Side-chain changes in a nanobody against oomycete proteasome assembly chaperone 3

A leucine at the end of a helix, just before the chain turned through a glycine into a loop, marked the site studied on proteasome assembly chaperone 3 from Oomycota. All structures were computer models, and all effects on binding were predicted from them rather than measured. Residues were numbered sequentially along each chain, not by an antibody scheme.

The target sequence was: MISSALQTKKEQKNINGIPTNVAVSVFADRVFIVVTQLGTLGTLVEAHQKNSLGGKLQPEIHVRLGRRDDPLLLVYARQFLEHFGVSLGLPILVAIGLKDRSSGTFAAVMESVKRLLGQVQSEAVEQ

The starting nanobody sequence was: QVQLVESGGGLVQAGGSLRLSCAASGFTGPIIAMRWYRQAPGKEREWVAAISMRANYRYYADSVKGRFTISRDNAKNTVYLQMNSLKPEDTAVYYCNVLSSSSDNKLRGYWGQGTQVTVSA

Structure prediction before any mutation:
């Protein structure tokens, strides 16, 4: 329904010598992030926080498609939620395919996503 | 014209409670999320809580988890912040922020003028 109001920014850059594609799309109901060094979308991971029936707010991270037992991909998704999703008020869906699993690549990816999210947003109207 | 009206601030003793409201009107595009920020004297404005307007996703800064609850009334385009177990360090001007898609198809954050919350020891 609201998917046609998509705001998307993307870039391709070398991170530690590896061609890396990063894309960020903001939908009315989620932030979709693509990080790939493999030329494929890789594993789909969802990260959100929601009141469960009969329970308190719970952070949830779910692999929706692909590798289910790769803790690094879950770390990426959790960090995207904590650094970007929570302050936007939106859950994260990430398609992630990594060749380089270093902390340096993680930091470079976080910086790339931060920059792209800044580009999808305009300066707010102030008093 | 876009309007954000915050209310519910005031002076309260430590351990007390306040409920803030932010009513949004005049938006031409869909409201995607509504957020609360705060700014204490001499400090940078910091994010406090957020709620999505289409689903029941709620997010909180670590400093307020378990004490603050964000909620919404979509029929009124209004968000609330229930603040319990207040501490002197919660003293700040609290700002409502609305994330919306504008007519030029860009995401924009709109700020209210703020409401003062003061928590005495």
């Amino acid at each position: 329904m609201i998917s046609s109001a998509l705001q998307t920014k993307k870039e391709q850059k070398n991170i530690n010598g590896i061609p890396t594609n990063v894309a960020v799309s903001v939908f009315a109901d989620r932030v979709f992030i693509v990080v790939t060094q493999l030329g494929t979308l890789g594993t789909l991971v969802e990260a959100h926080q929601k009141n469960s029936l009969g329970g308190k707010l719970q952070p949830e991270i779910h692999v929706r498609l692909g590798r289910r037992d790769d803790p690094l991909l879950l770390v990426y998704a959790r960090q995207f939620l904590e650094h970007f999703g929570v302050s936007l008020g939106l859950p994260i869906l990430v398609a992630i395919g990594l060749k380089d699993r270093s902390s340096g690549t993680f930091a470079a990816v976080m910086e790339s996503v931060k920059r792209l999210l800044g580009q999808v947003q305009s300066e707010a109207v102030e008093q | 014209q876009v309007q954000l009206v915050e209310s519910g601030g005031g002076l309260v003793q430590a351990g007390g409670s306040l409920r803030l409201s932010c009513a949004a009107s005049g938006f031409t595009g869909p409201i995607i999320a509504m957020r609360w920020y705060r700014q204490a004297p001499g400090k940078e404005r910091e994010w406090v809580a957020a709620i999505s307007m289409r689903a029941n996703y709620r997010y909180y800064a670590d400093s307020v988890k378990g004490r603050f609850t964000i909620s919404r009334d979509n029929a009124k385009n209004t968000v609330y912040l229930q603040m319990n177990s207040l501490k002197p360090e919660d003293t700040a001007v609290y700002y409502c922020n609305v994330l919306s898609s504008s007519s030029d198809n860009k995401l924009r954050g709109y700020w209210g003028q703020g409401t003062q919350v003061t928590v005495s020891a």

That leucine, L88, lay in the target's V86–P91 stretch, against which binder residues I32, W47, Y57 and Y59 rested. Binder R35 hydrogen-bonded to the backbone of target S87, while CDR3 reached target Q7, V26 and the C-terminal tail. Each mutant was compared with its parent, the best design at the time.

With L107T in place, the binder was predicted to fall far short of the parent. In CDR3, L107 had rested against target V26 and paired its backbone with target S122, but the mutant could not be placed reliably. The shorter, more polar threonine probably removed a hydrophobic support for that pairing.

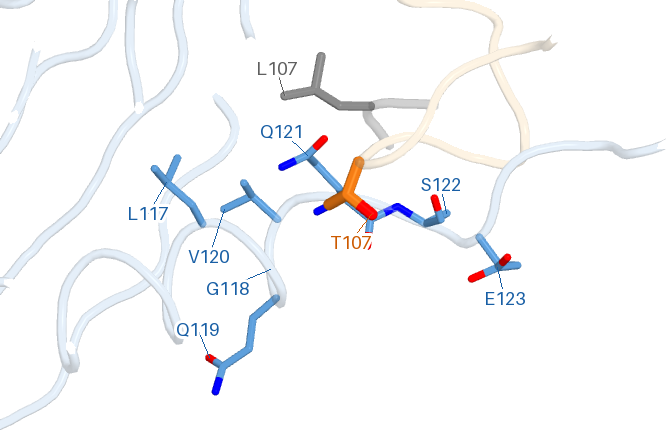
L107T is overlaid on the parent's pose, with the old side chain gray, the new one orange and target residues L117 to E123 blue. Here and below, any dashes link polar atoms that lie close in one sampled model; some don't hold up in repeat predictions, and the text doesn't count them.

Checked in silico, A33I looked like a severe downgrade. The CDR1 alanine had only grazed target L88 and G89, and isoleucine left no dependable binding geometry. A bulky, branched side chain may not have fitted so near the target's backbone.

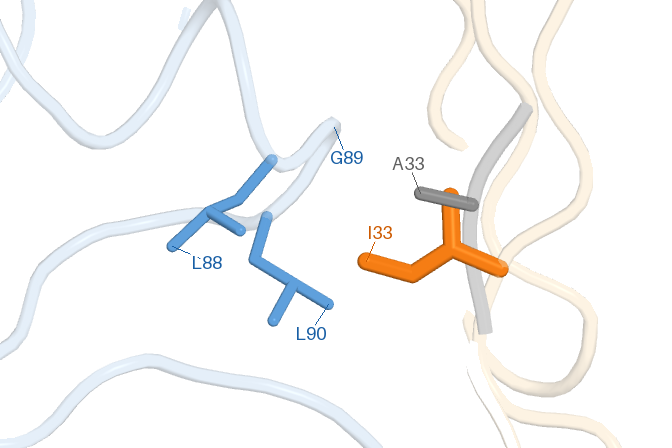
A33I is shown beside target L88, G89 and L90.

As a result of A33S, predicted affinity increased, and this mutant became the parent. Serine turned alanine's light touch into a hydrogen bond to the backbone of target L88, plausibly because helix ends expose carbonyls that a small hydroxyl can reach. Binder K65 also gained contact with target L57, and binder L107 with target V120.

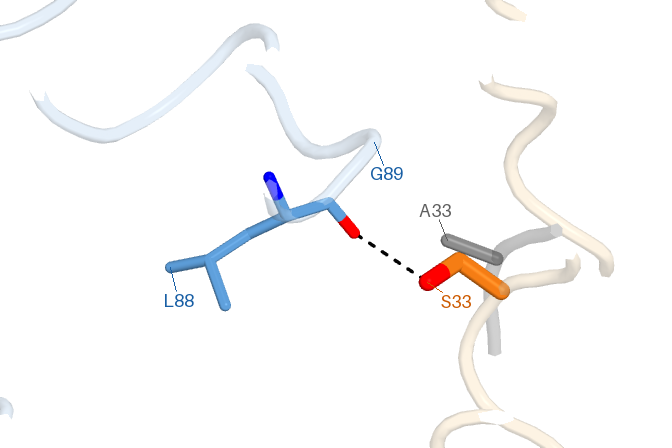
A33S is shown beside target L88 and G89.

Carrying L99I, the binder underperformed the parent in the prediction. This CDR3 leucine had brushed target L88 and Q121, whereas isoleucine pressed against L88 alone. The closer contact did not explain the loss, although branching near the backbone may have been awkward here.

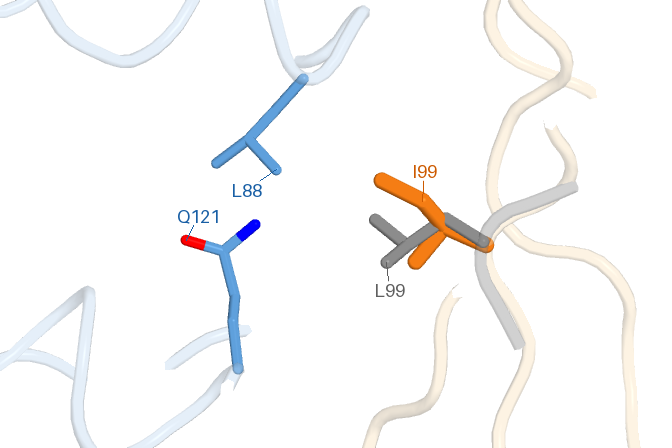
L99I appears with target L88 and Q121.

In silico, G109L looked like an even trade and was not kept. The CDR3 glycine had formed a main-chain hydrogen bond with target V125; leucine instead bonded to the backbone of S122 and A124 and leaned on E123. Binder R54 gained target D29, and binder L107 exchanged target Q121 for Q7. The tail seemed to accept either pairing.

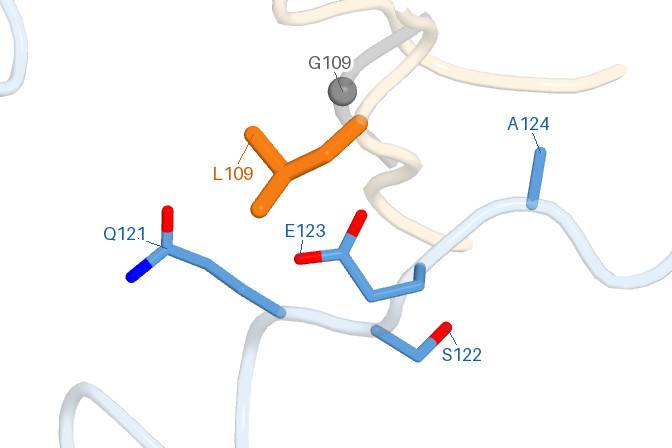
G109L is drawn alongside target Q121 to A124.

Following S33G, computed affinity dropped steeply. Glycine removed the hydroxyl that had bonded to target L88, and no trustworthy pose emerged. Since alanine had also lacked that hydroxyl yet supported a pose, added flexibility in CDR1 probably contributed.

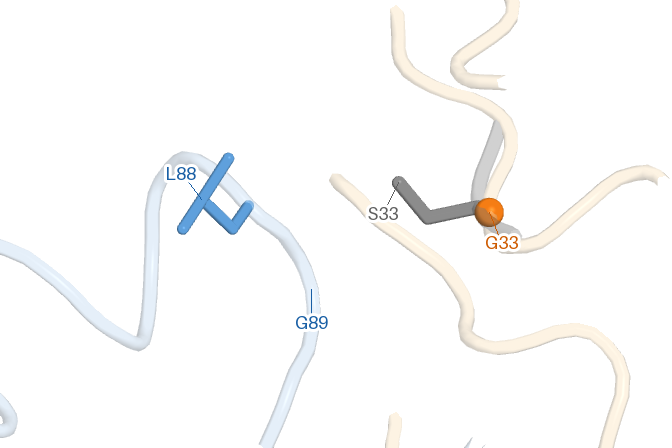
S33G is shown beside target L88 and G89.

With P30I in place, the binder was predicted to outperform the parent, and the change was carried forward. The CDR1 proline had made no consistent contact, while isoleucine lightly touched target L6 and A28, and binder L107 also reached L6. These modest hydrophobic additions may have helped, as may releasing proline's constraint on the loop.

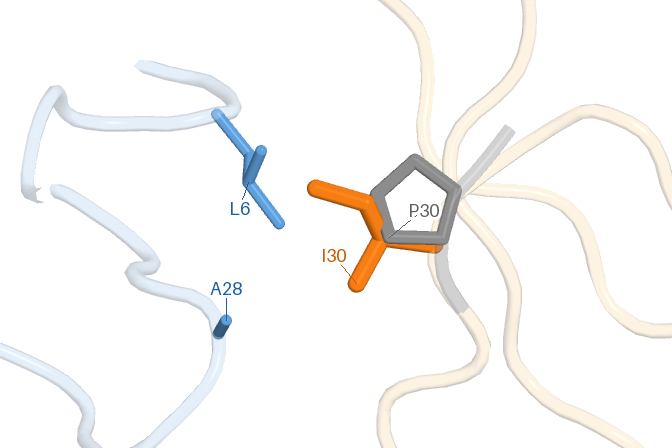
P30I appears with target L6 and A28.

When modelled, S52A looked neutral, so serine stayed. Both residues merely skimmed target G89 from CDR2, suggesting that this hydroxyl contributed little to the interface.

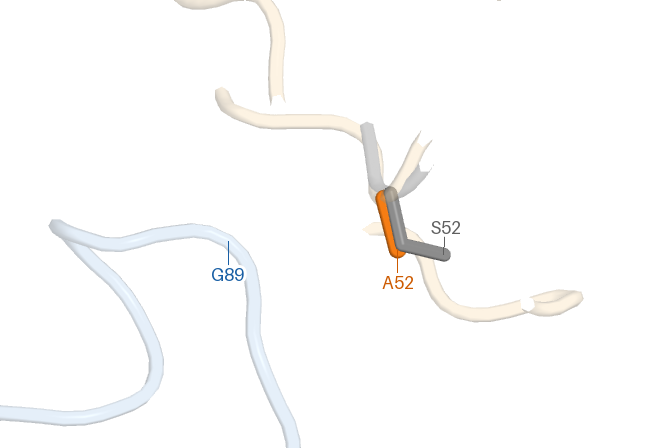
S52A is drawn next to target G89.

As a result of S33R, expected affinity fell sharply. Arginine still hydrogen-bonded to the backbone of target L88, but binder L107 lost target L6 and Q121, and binder R108 lost a hydrogen bond to target S122. Making room for the long side chain apparently disturbed CDR3.

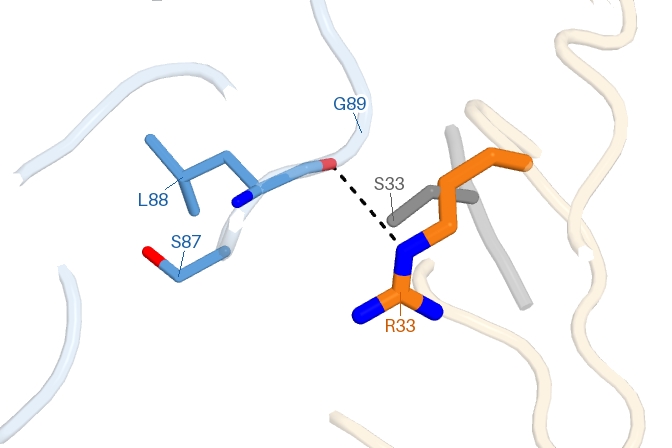
S33R is shown beside target S87, L88 and G89.

Bearing S33Y, the modelled binder fared far worse than the parent. Serine's bond to target L88 gave way to a complex with no reliable arrangement. Tyrosine also offered a hydroxyl, but on a ring that was presumably too large for this position.

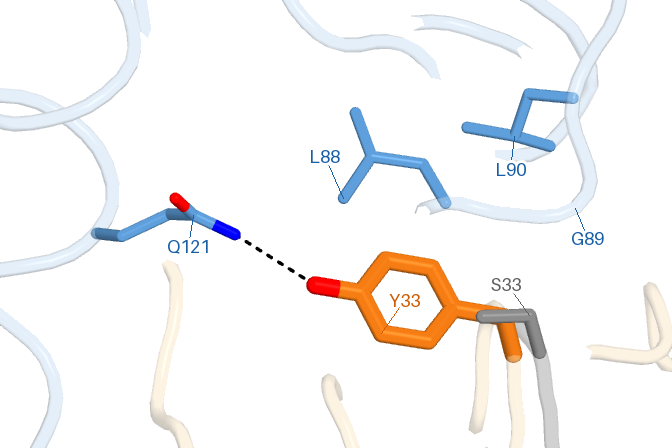
S33Y appears among target L88, G89, L90 and Q121.

Checked in silico, L99F looked like an upgrade, and the mutant became the parent. Phenylalanine lay firmly against target L88 and Q121, both of which leucine had only brushed. Its broad ring probably spanned a gap that neither leucine nor isoleucine could fill. The gain came despite lost contacts between binder I32 and target A28, and between binder L107 and target Q121.

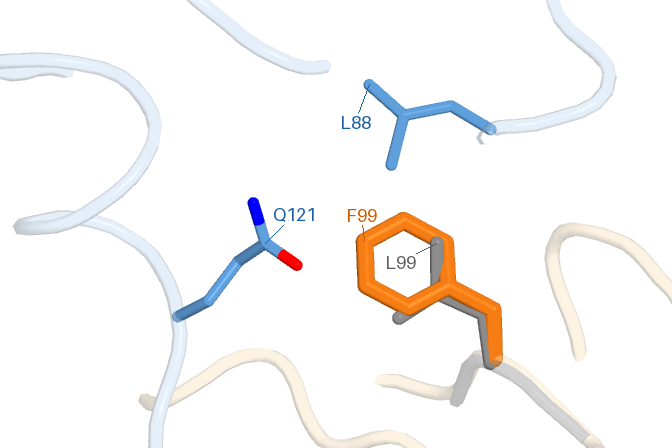
L99F appears with target L88 and Q121.

After R58T, predicted affinity held, and the parent was retained. The CDR2 arginine had made glancing contact with target Q49, N51 and L57, and threonine gave up only L57. Neither length nor positive charge seemed important there.

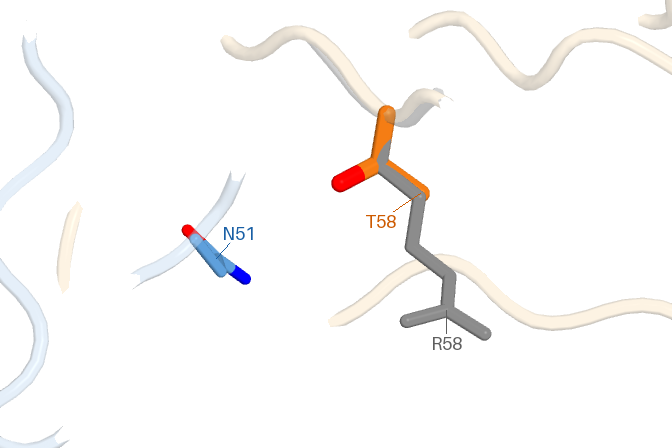
R58T is drawn next to target N51.

With Y59F in place, the binder was predicted to match the parent, which it did not replace. Like the CDR2 tyrosine, phenylalanine covered target Q49, V86, G89 and L90, though it no longer reached L81; binder R108 meanwhile gained target V125. The hydroxyl therefore appeared dispensable.

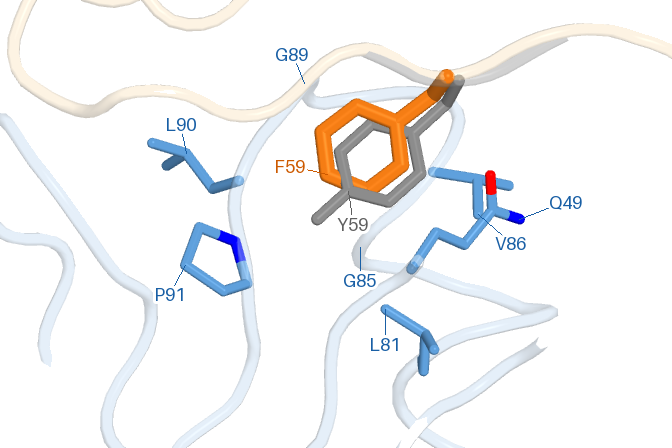
Y59F is shown among target residues including Q49, L81, V86, G89 and L90.

On computational testing, Y59E looked like a downgrade. Glutamate hydrogen-bonded to target Q49 and kept V86, but abandoned L81, G89 and L90. Nearby, binder A55 gained target D29 and P91, binder Y57 exchanged target H48 for Q49, and binder W47 lost target S87. A charged group was probably a poor substitute for a ring on this largely nonpolar patch.

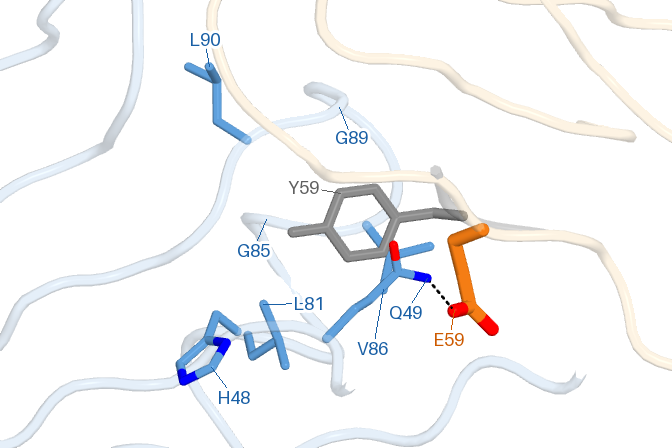
Y59E is shown among target residues including H48, Q49, L81, V86 and L90.

Following I32Y, computed affinity stayed about level, and isoleucine was kept. It had contacted target L6 and L90 from CDR1, whereas tyrosine lay across target V26, F27 and A28 and hydrogen-bonded to the backbone of A5. Binder D104 also bonded to target S122, and binder R108 met target V125. The new interactions may simply have offset those surrendered.

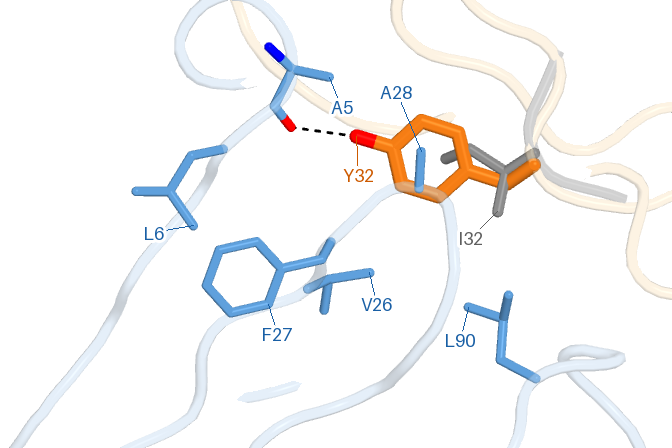
I32Y appears with target A5, L6, V26, F27, A28 and L90.

Carrying N105D, the binder roughly equalled the parent in the prediction, and the change was not adopted. This CDR3 position bonded to target Q7 through its own backbone in both designs, which likely explained its indifference to the added charge. Binder I32 regained target A28 without evident benefit.

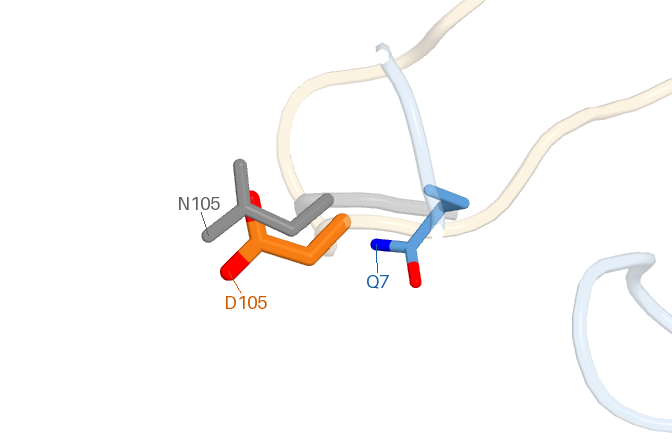
N105D is drawn next to target Q7.

Examined in silico, A50Y looked like a major downgrade. The CDR2 alanine had sat just within reach of target V86 and G89, and the mutant yielded no convincing pose. The large ring probably left too little room for the end of the target's helix.

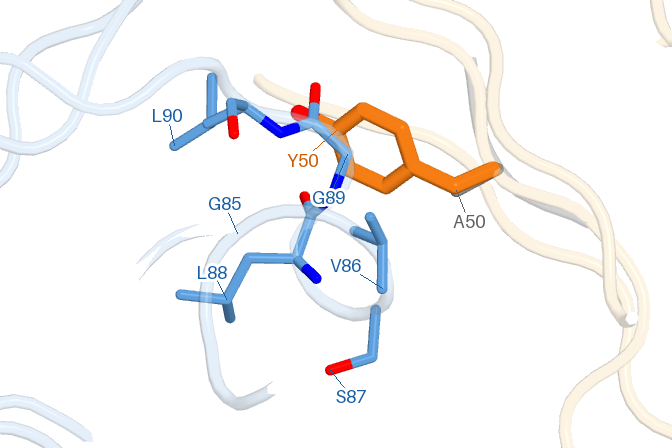
A50Y is overlaid on the parent's pose beside target G85 to L90.

The best design overall was P30I/A33S/L99F. It was predicted to bind far better than the starting nanobody, with moderate confidence in its modelled interface.

Its sequence was: QVQLVESGGGLVQAGGSLRLSCAASGFTGIIISMRWYRQAPGKEREWVAAISMRANYRYYADSVKGRFTISRDNAKNTVYLQMNSLKPEDTAVYYCNVFSSSSDNKLRGYWGQGTQVTVSA

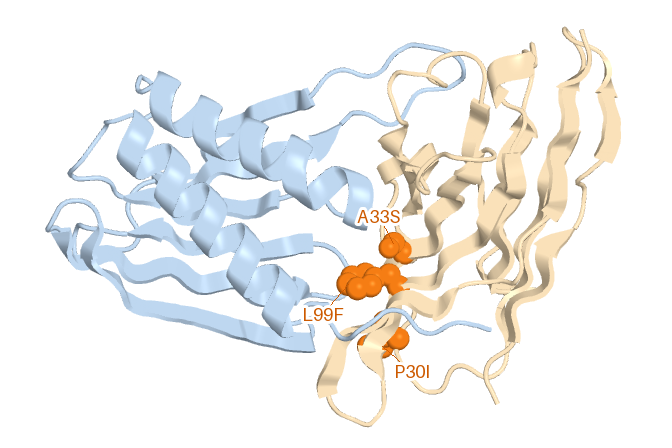
The whole final complex is shown with the target pale blue, the binder pale orange and the side chains that differ from the start as orange spheres.

Taken together, the predictions favored a binder fitted closely around target L88 and its neighbours. Serine at binder position 33 joined R35 in hydrogen-bonding to the target's backbone, phenylalanine at 99 covered target L88 and Q121, and tyrosine or phenylalanine at 59 suited the patch around target V86 and L90. Leucine was preferred to threonine at binder position 107, where CDR3 met the tail, and isoleucine to proline at 30. Binder W47 and Y57 also carried contacts but were never varied, while positions 32, 52, 58, 105 and 109 accepted the changes tried without benefit. The predictions disfavored bulk at binder positions 33 and 50, glycine at 33, isoleucine at 99 and glutamate at 59, and a kept or added hydrogen bond did not rescue a side chain that appeared to fit poorly.